Substitutions in a minibinder against a bacterial anti-sigma factor antagonist

The target was a bacterial anti-sigma factor antagonist.

Target sequence: MLEGGRLGRSAVISPVGEVDMHESPALRETLLAAVADRPAAVVADLAGVTFMDSSGVATLVEAMKAAKAAGVRFSLCSMSGKVRDVFELARLDKFFTLAATRREALGG

Starting binder sequence: PSEAERVLERIVPRATPEEAEEMREIYREAVERGGAGGMLQILKIYEAILPVDPDLPEMRRRLIDALEAFLARLRRAQQ

Computed backbone of the complex, before any changes:
């Protein structure tokens, strides 16, 4: 489900499937570990995410705050319509750096 | 009380009295219009966020804005 690879000096994490209370702890650990490595950027690629609840959203907020504290750029990309609707409902779409694709999130 | 109301009541102690009154007013009207599910979704997201975000005044204002935006949608839908 999760992909925690490095692309040059950036890390890309690609969860797959449902991100709920069962999956959020693993995602949290992966994201925080990536931030702790202090890459140039951490990208959460949500292309494979079919569902996300409040635990998943809070996990992304926590990772973004940790990244900010560490001076690491954090962005989300490839958000499905259903997942995007959750972020927009909570007015969090402008709270994160959002890119349409992984390539855009990586700057290139 | 409903789950949404319980979540709201856990959130409001983190708010000023004015903010808490705003949240309760918005909540009450949204529920009357059949929006308990959407209110719960927003409230659970912020219940999870507020403890981990040191910039609480900004997050409290974002919560109120989200609740107001949801209520505006309900009003347009006549629900």
């Amino acid at each position: 489900m999760l992909e925690g690879g490095r692309l040059g000096r950036s890390a890309v994490i690609s969860p797959v499937g449902e991100v709920d209370m069962h999956e959020s702890p693993a995602l949290r650990e992966t994201l925080l570990a990536a931030v702790a490595d202090r890459p140039a950027a951490v990208v959460a690629d949500l292309a494979g995410v079919t569902f996300m609840d409040s635990s998943g959203v809070a996990t992304l907020v926590e990772a973004m705050k940790a990244a900010k504290a560490a001076g690491v750029r954090f962005s989300l990309c490839s958000m499905s319509g259903k997942v995007r609707d959750v972020f927009e409902l909570a007015r969090l779409d402008k709270f994160f750096t959002l890119a349409a694709t992984r390539r855009e999130a990586l700057g290139g | 009380p409903s789950e949404a109301e319980r979540v709201l009541e856990r959130i409001v102690p983190r708010a000023t009295p004015e903010e808490a009154e705003e949240m309760r007013e918005i909540y009450r009207e949204a529920v009357e219009r059949g929006g308990a599910g959407g209110m719960l979704q927003i409230l659970k997201i912020y219940e999870a966020i507020l403890p981990v975000d040191p910039d609480l005044p900004e997050m409290r204002r974002r919560l109120i804005d989200a609740l107001e935006a949801f209520l505006a949608r309900l009003r347009r839908a006549q629900q």

All structures and binding outcomes here were predicted by computation, and none was measured experimentally.

The first mutant, I42A+A48L, was made from the starting design, the initial reference. In binder helix 3, Ile42 had rested against target Leu89, and Ala48 had grazed target Ser54 and Ala58. Following these substitutions, the binder was predicted to bind far less tightly, and the reference stayed. No reliable bound arrangement emerged. Lost hydrophobic contact at position 42 or crowding at 48 could have been responsible.

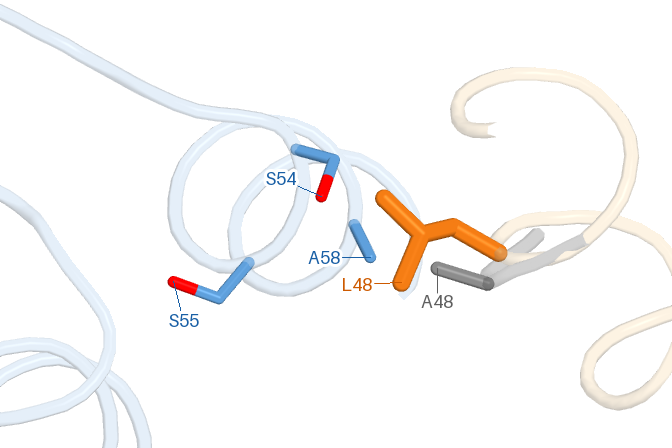
A48L is overlaid on the reference pose near target Ser54, Ser55 and Ala58, with the old side chain gray, the new one orange and target residues blue. These views use one predicted model apiece and draw its polar contacts as dashes; only those that persist from model to model count as bonds in the text.

D65S+R73F altered binder helix 4, where Asp65 had brushed target Arg91 and Arg73 had brushed target Leu89. Once both were in the sequence, predicted affinity was lower. Ser65 stayed marginal, Phe73 found no lasting partner, and binder Phe70 left target Leu89. Reduced cover of that leucine may have contributed.

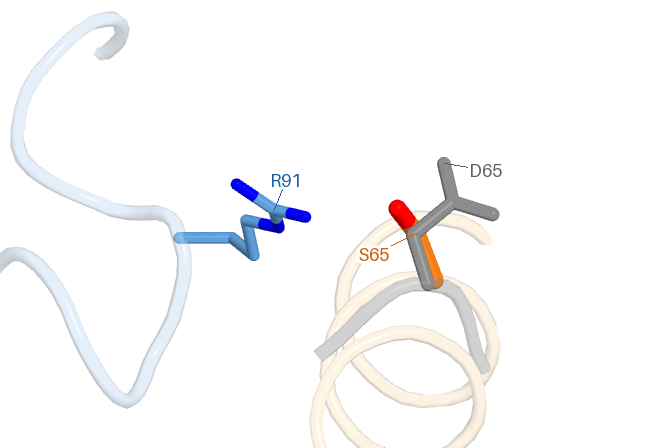
D65S is shown beside target Arg91.

K44H+A48F replaced two helix 3 residues that had lightly touched target Ser54, with Ala48 also near target Ala58. Per the model, binding moved downward. His44 remained peripheral, while Phe48 reached target Met21, Ser54 and Ser55. These added contacts did not explain the decline, though both mutants enlarging position 48 fared poorly, suggesting limited room.

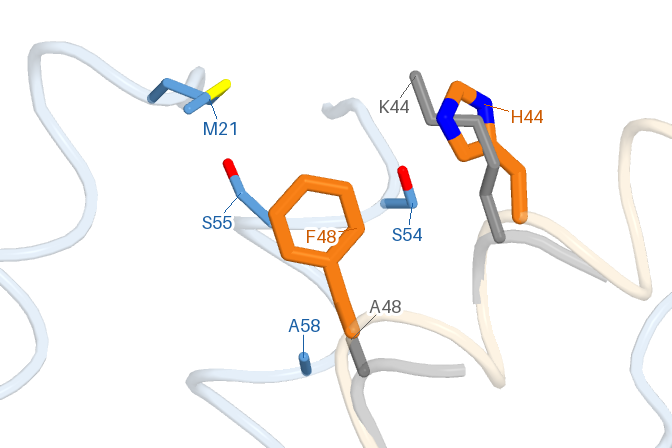
K44H+A48F is shown with target Met21, Ser54, Ser55 and Ala58.

M59I+A69S changed binder helix 4, where Met59 had lain against target Phe95 and Ala69 against target Arg91. The pair made the modelled interaction neither appreciably stronger nor weaker, and was not kept. Ile59 preserved the hydrophobic contact, whereas Ser69 only skimmed Arg91. Binder Val52 gained a backbone hydrogen bond to target Lys65 and binder Ile45 lost target Val57, so gains and losses may have cancelled.

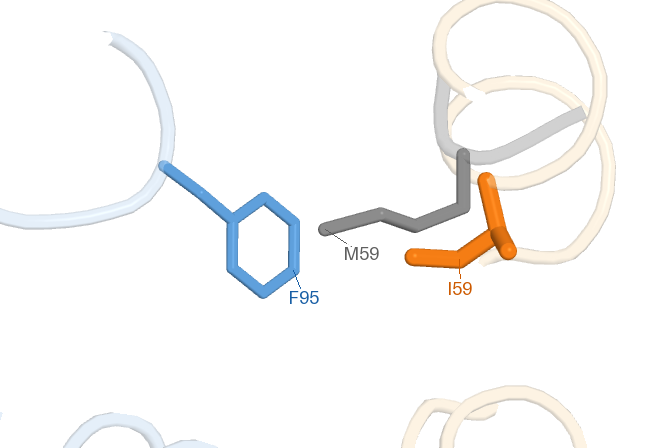
M59I is shown beside target Phe95.

I49Q+D53I replaced binder Ile49, which had met target Val61 from helix 3, and the loop residue Asp53, which had formed a salt bridge with target Lys65. The model indicated severely impaired binding and could not place the binder reliably. A polar amide facing valine was plausibly costly, although the charge pair was removed at the same time.

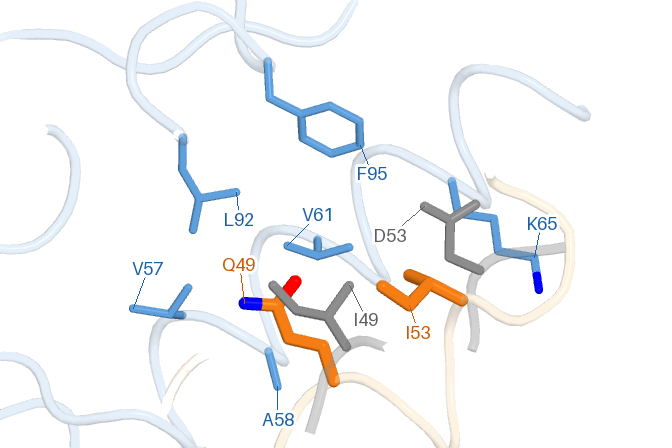
I49Q+D53I is shown with target residues including Val61 and Lys65.

E47D+I49V shortened two helix 3 side chains: Glu47 had made no lasting contact, and Ile49 had touched target Val61. This binder was expected to bind more avidly, and became the reference. Asp47 stayed off the interface, while Val49 met target Ala58 and Val61. Binder Tyr46 gained target Leu92, binder Val52 gained target Glu62, and binder Arg62 hydrogen-bonded to the backbone of target Arg91, although binder Phe70 lost target Leu89. The smaller, still hydrophobic valine may have let the helices settle closer, but neither substitution was tested alone.

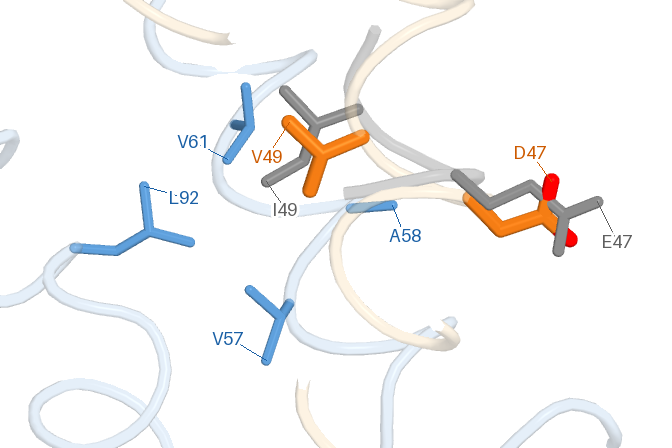
E47D+I49V is shown with target Val57, Ala58, Val61 and Leu92.

K44Q+M59L was made on that background, where binder Lys44 had grazed target Ser54 and binder Met59 had contacted target Leu92 and Phe95. Following the change, the binder was predicted to bind more tightly, and both substitutions were carried forward. Gln44 remained marginal, and Leu59 kept only Phe95. Binder Val49 gained target Val57, binder Leu56 gained target Phe95, and binder Val52 made a backbone hydrogen bond to target Lys65. Leucine may have seated the neighbouring loop better, though Gln44 could also have contributed.

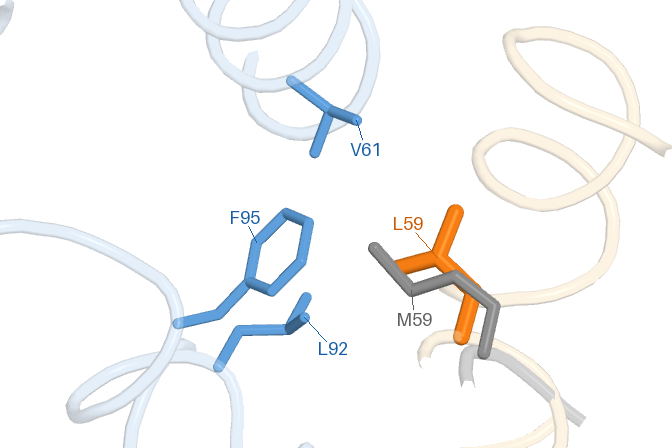
M59L is shown with target Val61, Leu92 and Phe95.

R73K exchanged one positive side chain for another at a helix 4 position that by then had no persistent target contact. Once it was in the sequence, computed affinity was higher, and this mutant became the reference. Lys73 also stayed clear of the target, and binder Asp53 lost its salt bridge with target Lys65. The contacts did not explain the gain.

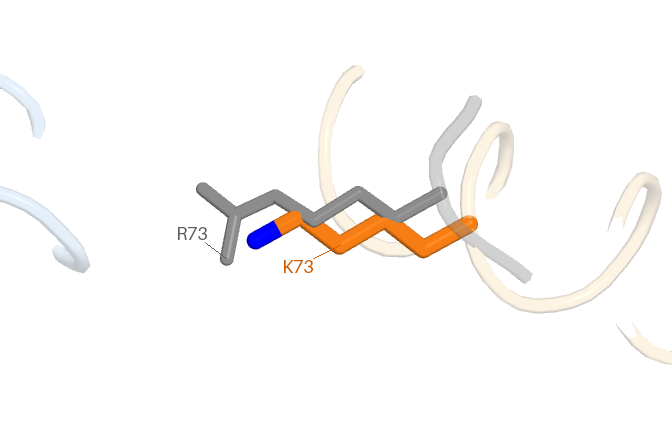
R73K is shown with no target residue close enough to draw.

Y46F+D53Q replaced Tyr46 in binder helix 3, which had hydrogen-bonded to the backbone of target Ala90 and pressed against Ala90 and Leu92, and binder Asp53, which had still touched target Lys65. Per the model, binding moved sharply downward. Phe46 retained the packing without the hydrogen bond, and Gln53 contacted target Val61 and Lys65. The missing hydroxyl was the likeliest cause, though it was not isolated.

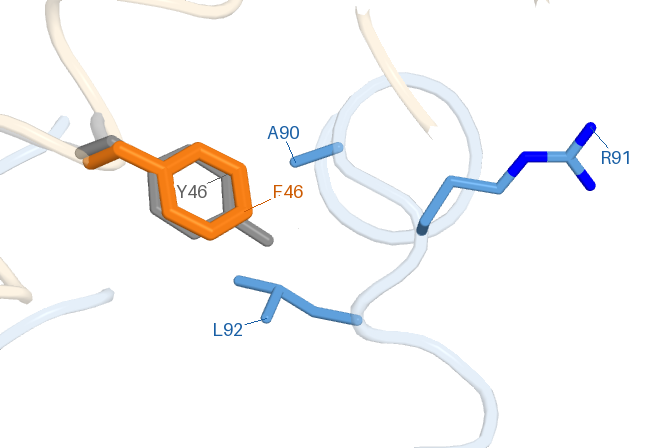
Y46F is shown with target Ala90, Arg91 and Leu92.

L59V shortened the helix 4 leucine that had rested on target Phe95. Relative to the reference, it made the predicted interaction much weaker. Val59 still reached Phe95, but binder Leu56 and Glu58 no longer did, and binder Tyr46 lost target Leu92, although the salt bridge to target Lys65 returned. Since isoleucine had been tolerated earlier, valine was probably too small to support the surrounding packing.

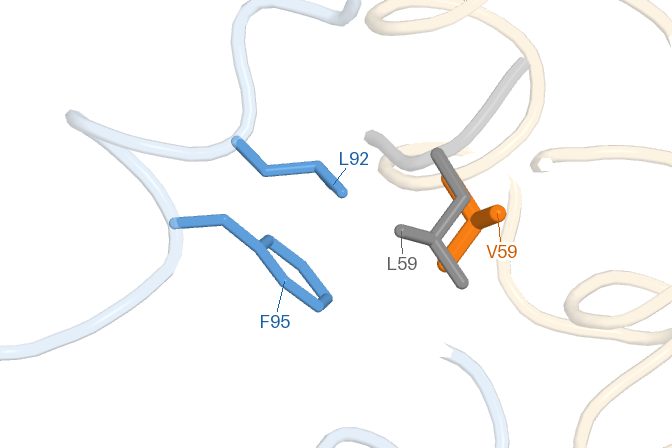
L59V is shown with target Leu92 and Phe95.

E58Q+D65Y removed two negative charges from binder helix 4, where Glu58 had contacted target Phe95 and Asp65 had skimmed target Arg91. The model reported greatly impaired binding. Both new residues kept the same contacts, which left the result unexplained. Weaker long-range attraction to target Arg91 and Lys94 was one possibility.

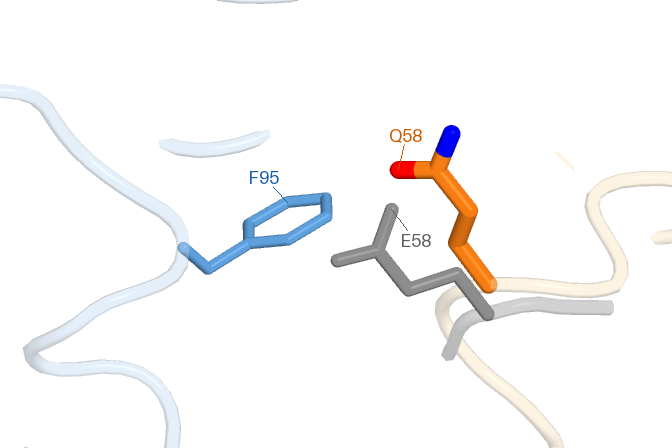
E58Q is shown beside target Phe95.

I45R+Y46W changed adjacent helix 3 residues. Ile45 had sat against target Ser54 and Ala90, while Tyr46 had engaged target Ala90 and Leu92. This binder was expected to bind far less avidly than the reference, and no dependable complex was obtained. Arginine probably put charge into a largely nonpolar site, and tryptophan added bulk without the tyrosine hydroxyl.

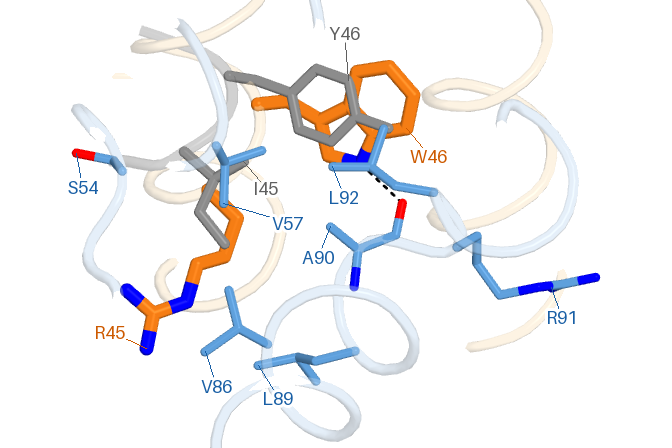
I45R+Y46W is shown with target residues including Ser54, Val57, Ala90 and Leu92.

I42S+Y46R replaced binder Ile42, the partner of target Leu89, and binder Tyr46, the hydrogen-bond partner of target Ala90. Following these substitutions, the binder was predicted to bind much less tightly. Its position on the target became uncertain. A small polar residue and a flexible charged one probably could not cover this hydrophobic patch.

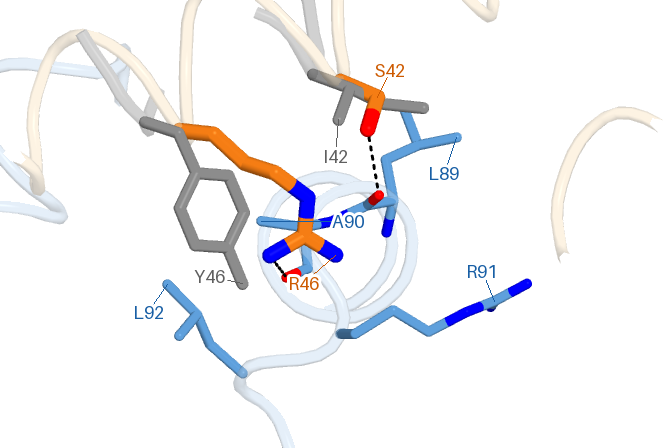
I42S+Y46R is shown with target Leu89, Ala90, Arg91 and Leu92.

L56Y placed an aromatic ring in the binder loop where leucine had touched target Phe95. Once it was present, predicted affinity was far lower. Tyr56 still met Phe95, and binder Asp53 regained its salt bridge with target Lys65. The contacts offered no explanation, although the larger, more polar ring may have fitted the loop poorly.

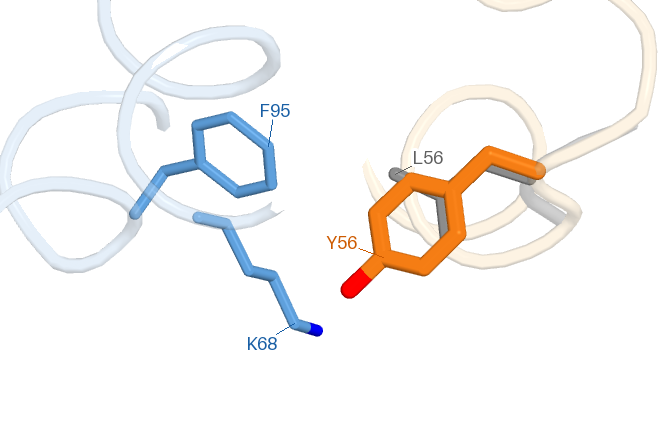
L56Y is shown with target Lys68 and Phe95.

I42L+E58N altered binder Ile42, which had lain against target Leu89, and binder Glu58, which had lain against target Phe95. Modelled binding moved steeply downward. Leu42 contacted target Leu89 and Ala90, but Asn58 scarcely reached Phe95, and binder Leu56 lost it too. Thinner packing around that ring, or the missing negative charge, may have mattered, though Leu42 could not be excluded.

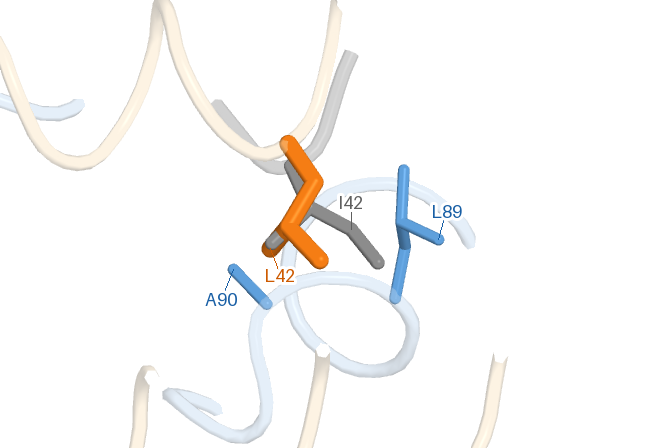
I42L is shown with target Leu89 and Ala90.

Q41F replaced the helix 3 glutamine that had contacted target Leu89. Relative to the reference, it made the computed interaction far weaker. Phe41 touched target Val86 as well as Leu89, while binder Ile45 lost target Ser54. The rigid ring may have gained its contact by nudging the helix out of position.

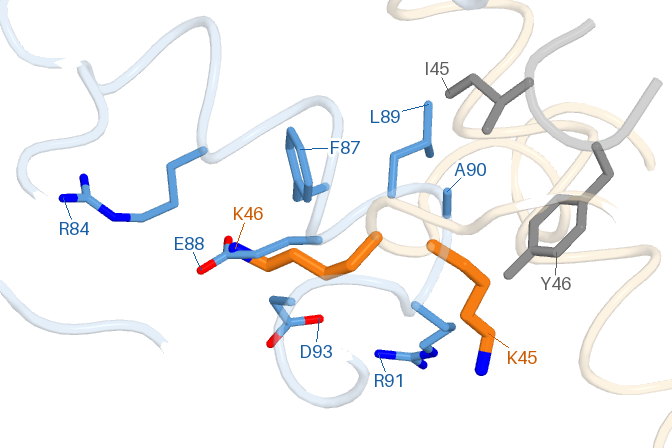
I45K+Y46K is overlaid on the reference pose near target residues including Leu89, Ala90 and Arg91.



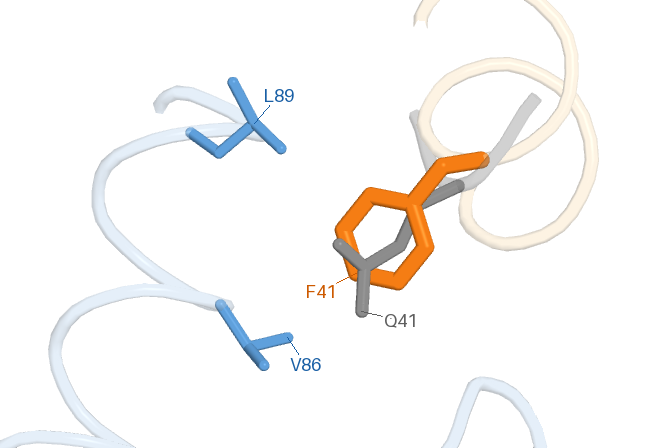
Q41F is shown with target Val86 and Leu89.

I45K+Y46K, tried just before Q41F on the same reference, put lysines where binder Ile45 had met target Ser54 and Ala90, and binder Tyr46 had met target Ala90 and Leu92. The model indicated severely impaired binding and gave no trustworthy arrangement. Burying adjacent positive charges was probably too costly.

I45H+V52N replaced Ile45, which had touched target Ser54 and Ala90, and Val52 at the end of binder helix 3, which had touched target Val61 and Glu62 and made a backbone hydrogen bond to Lys65. This binder was expected to bind far less avidly. It could not be placed with confidence, plausibly because both substitutions made hydrophobic contact positions polar.

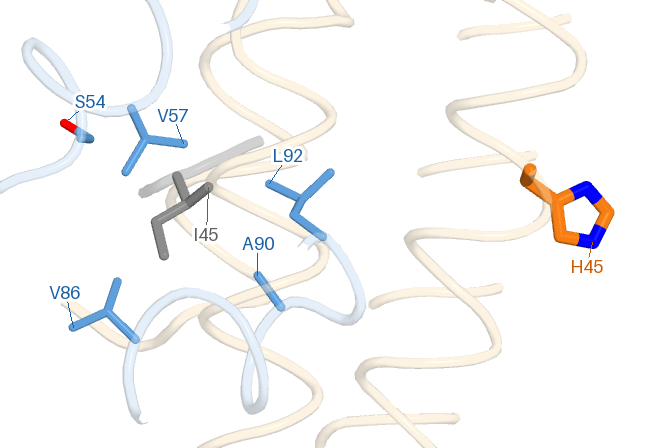
I45H is overlaid on the reference pose near target Ser54, Val57, Val86, Ala90 and Leu92.

The best design carried K44Q+E47D+I49V+M59L+R73K. It had a confidently modelled interface and was predicted to bind far better than the start.

Final binder sequence: PSEAERVLERIVPRATPEEAEEMREIYREAVERGGAGGMLQILQIYDAVLPVDPDLPELRRRLIDALEAFLAKLRRAQQ

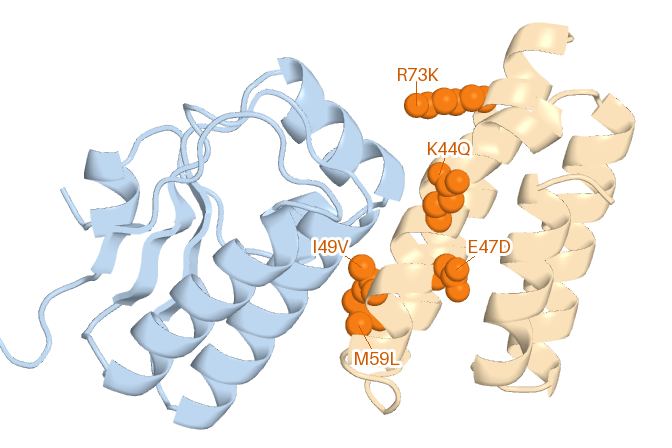
The final complex is shown with the target pale blue, the binder pale orange and side chains differing from the start as orange spheres.

The predictions favored a compact hydrophobic face on binder helix 3: Ile42 against target Leu89, Ile45 against target Ser54 and Ala90, and valines at 49 and 52 around target Val61. They also favored hydrogen bonds from binder Tyr46 and Arg62 to the target backbone at Ala90 and Arg91. Target Phe95 was best enclosed by binder leucines at 56 and 59 together with Glu58. The salt bridge to target Lys65 appeared dispensable.

The predictions disfavored aromatic rings at binder positions 41 and 56 and valine at 59, each tested alone. Paired substitutions argued, less directly, against polar or charged residues at 42, 45, 49 and 52, bulk at 48, replacing Tyr46, and removing the negative charges at 58 and 65.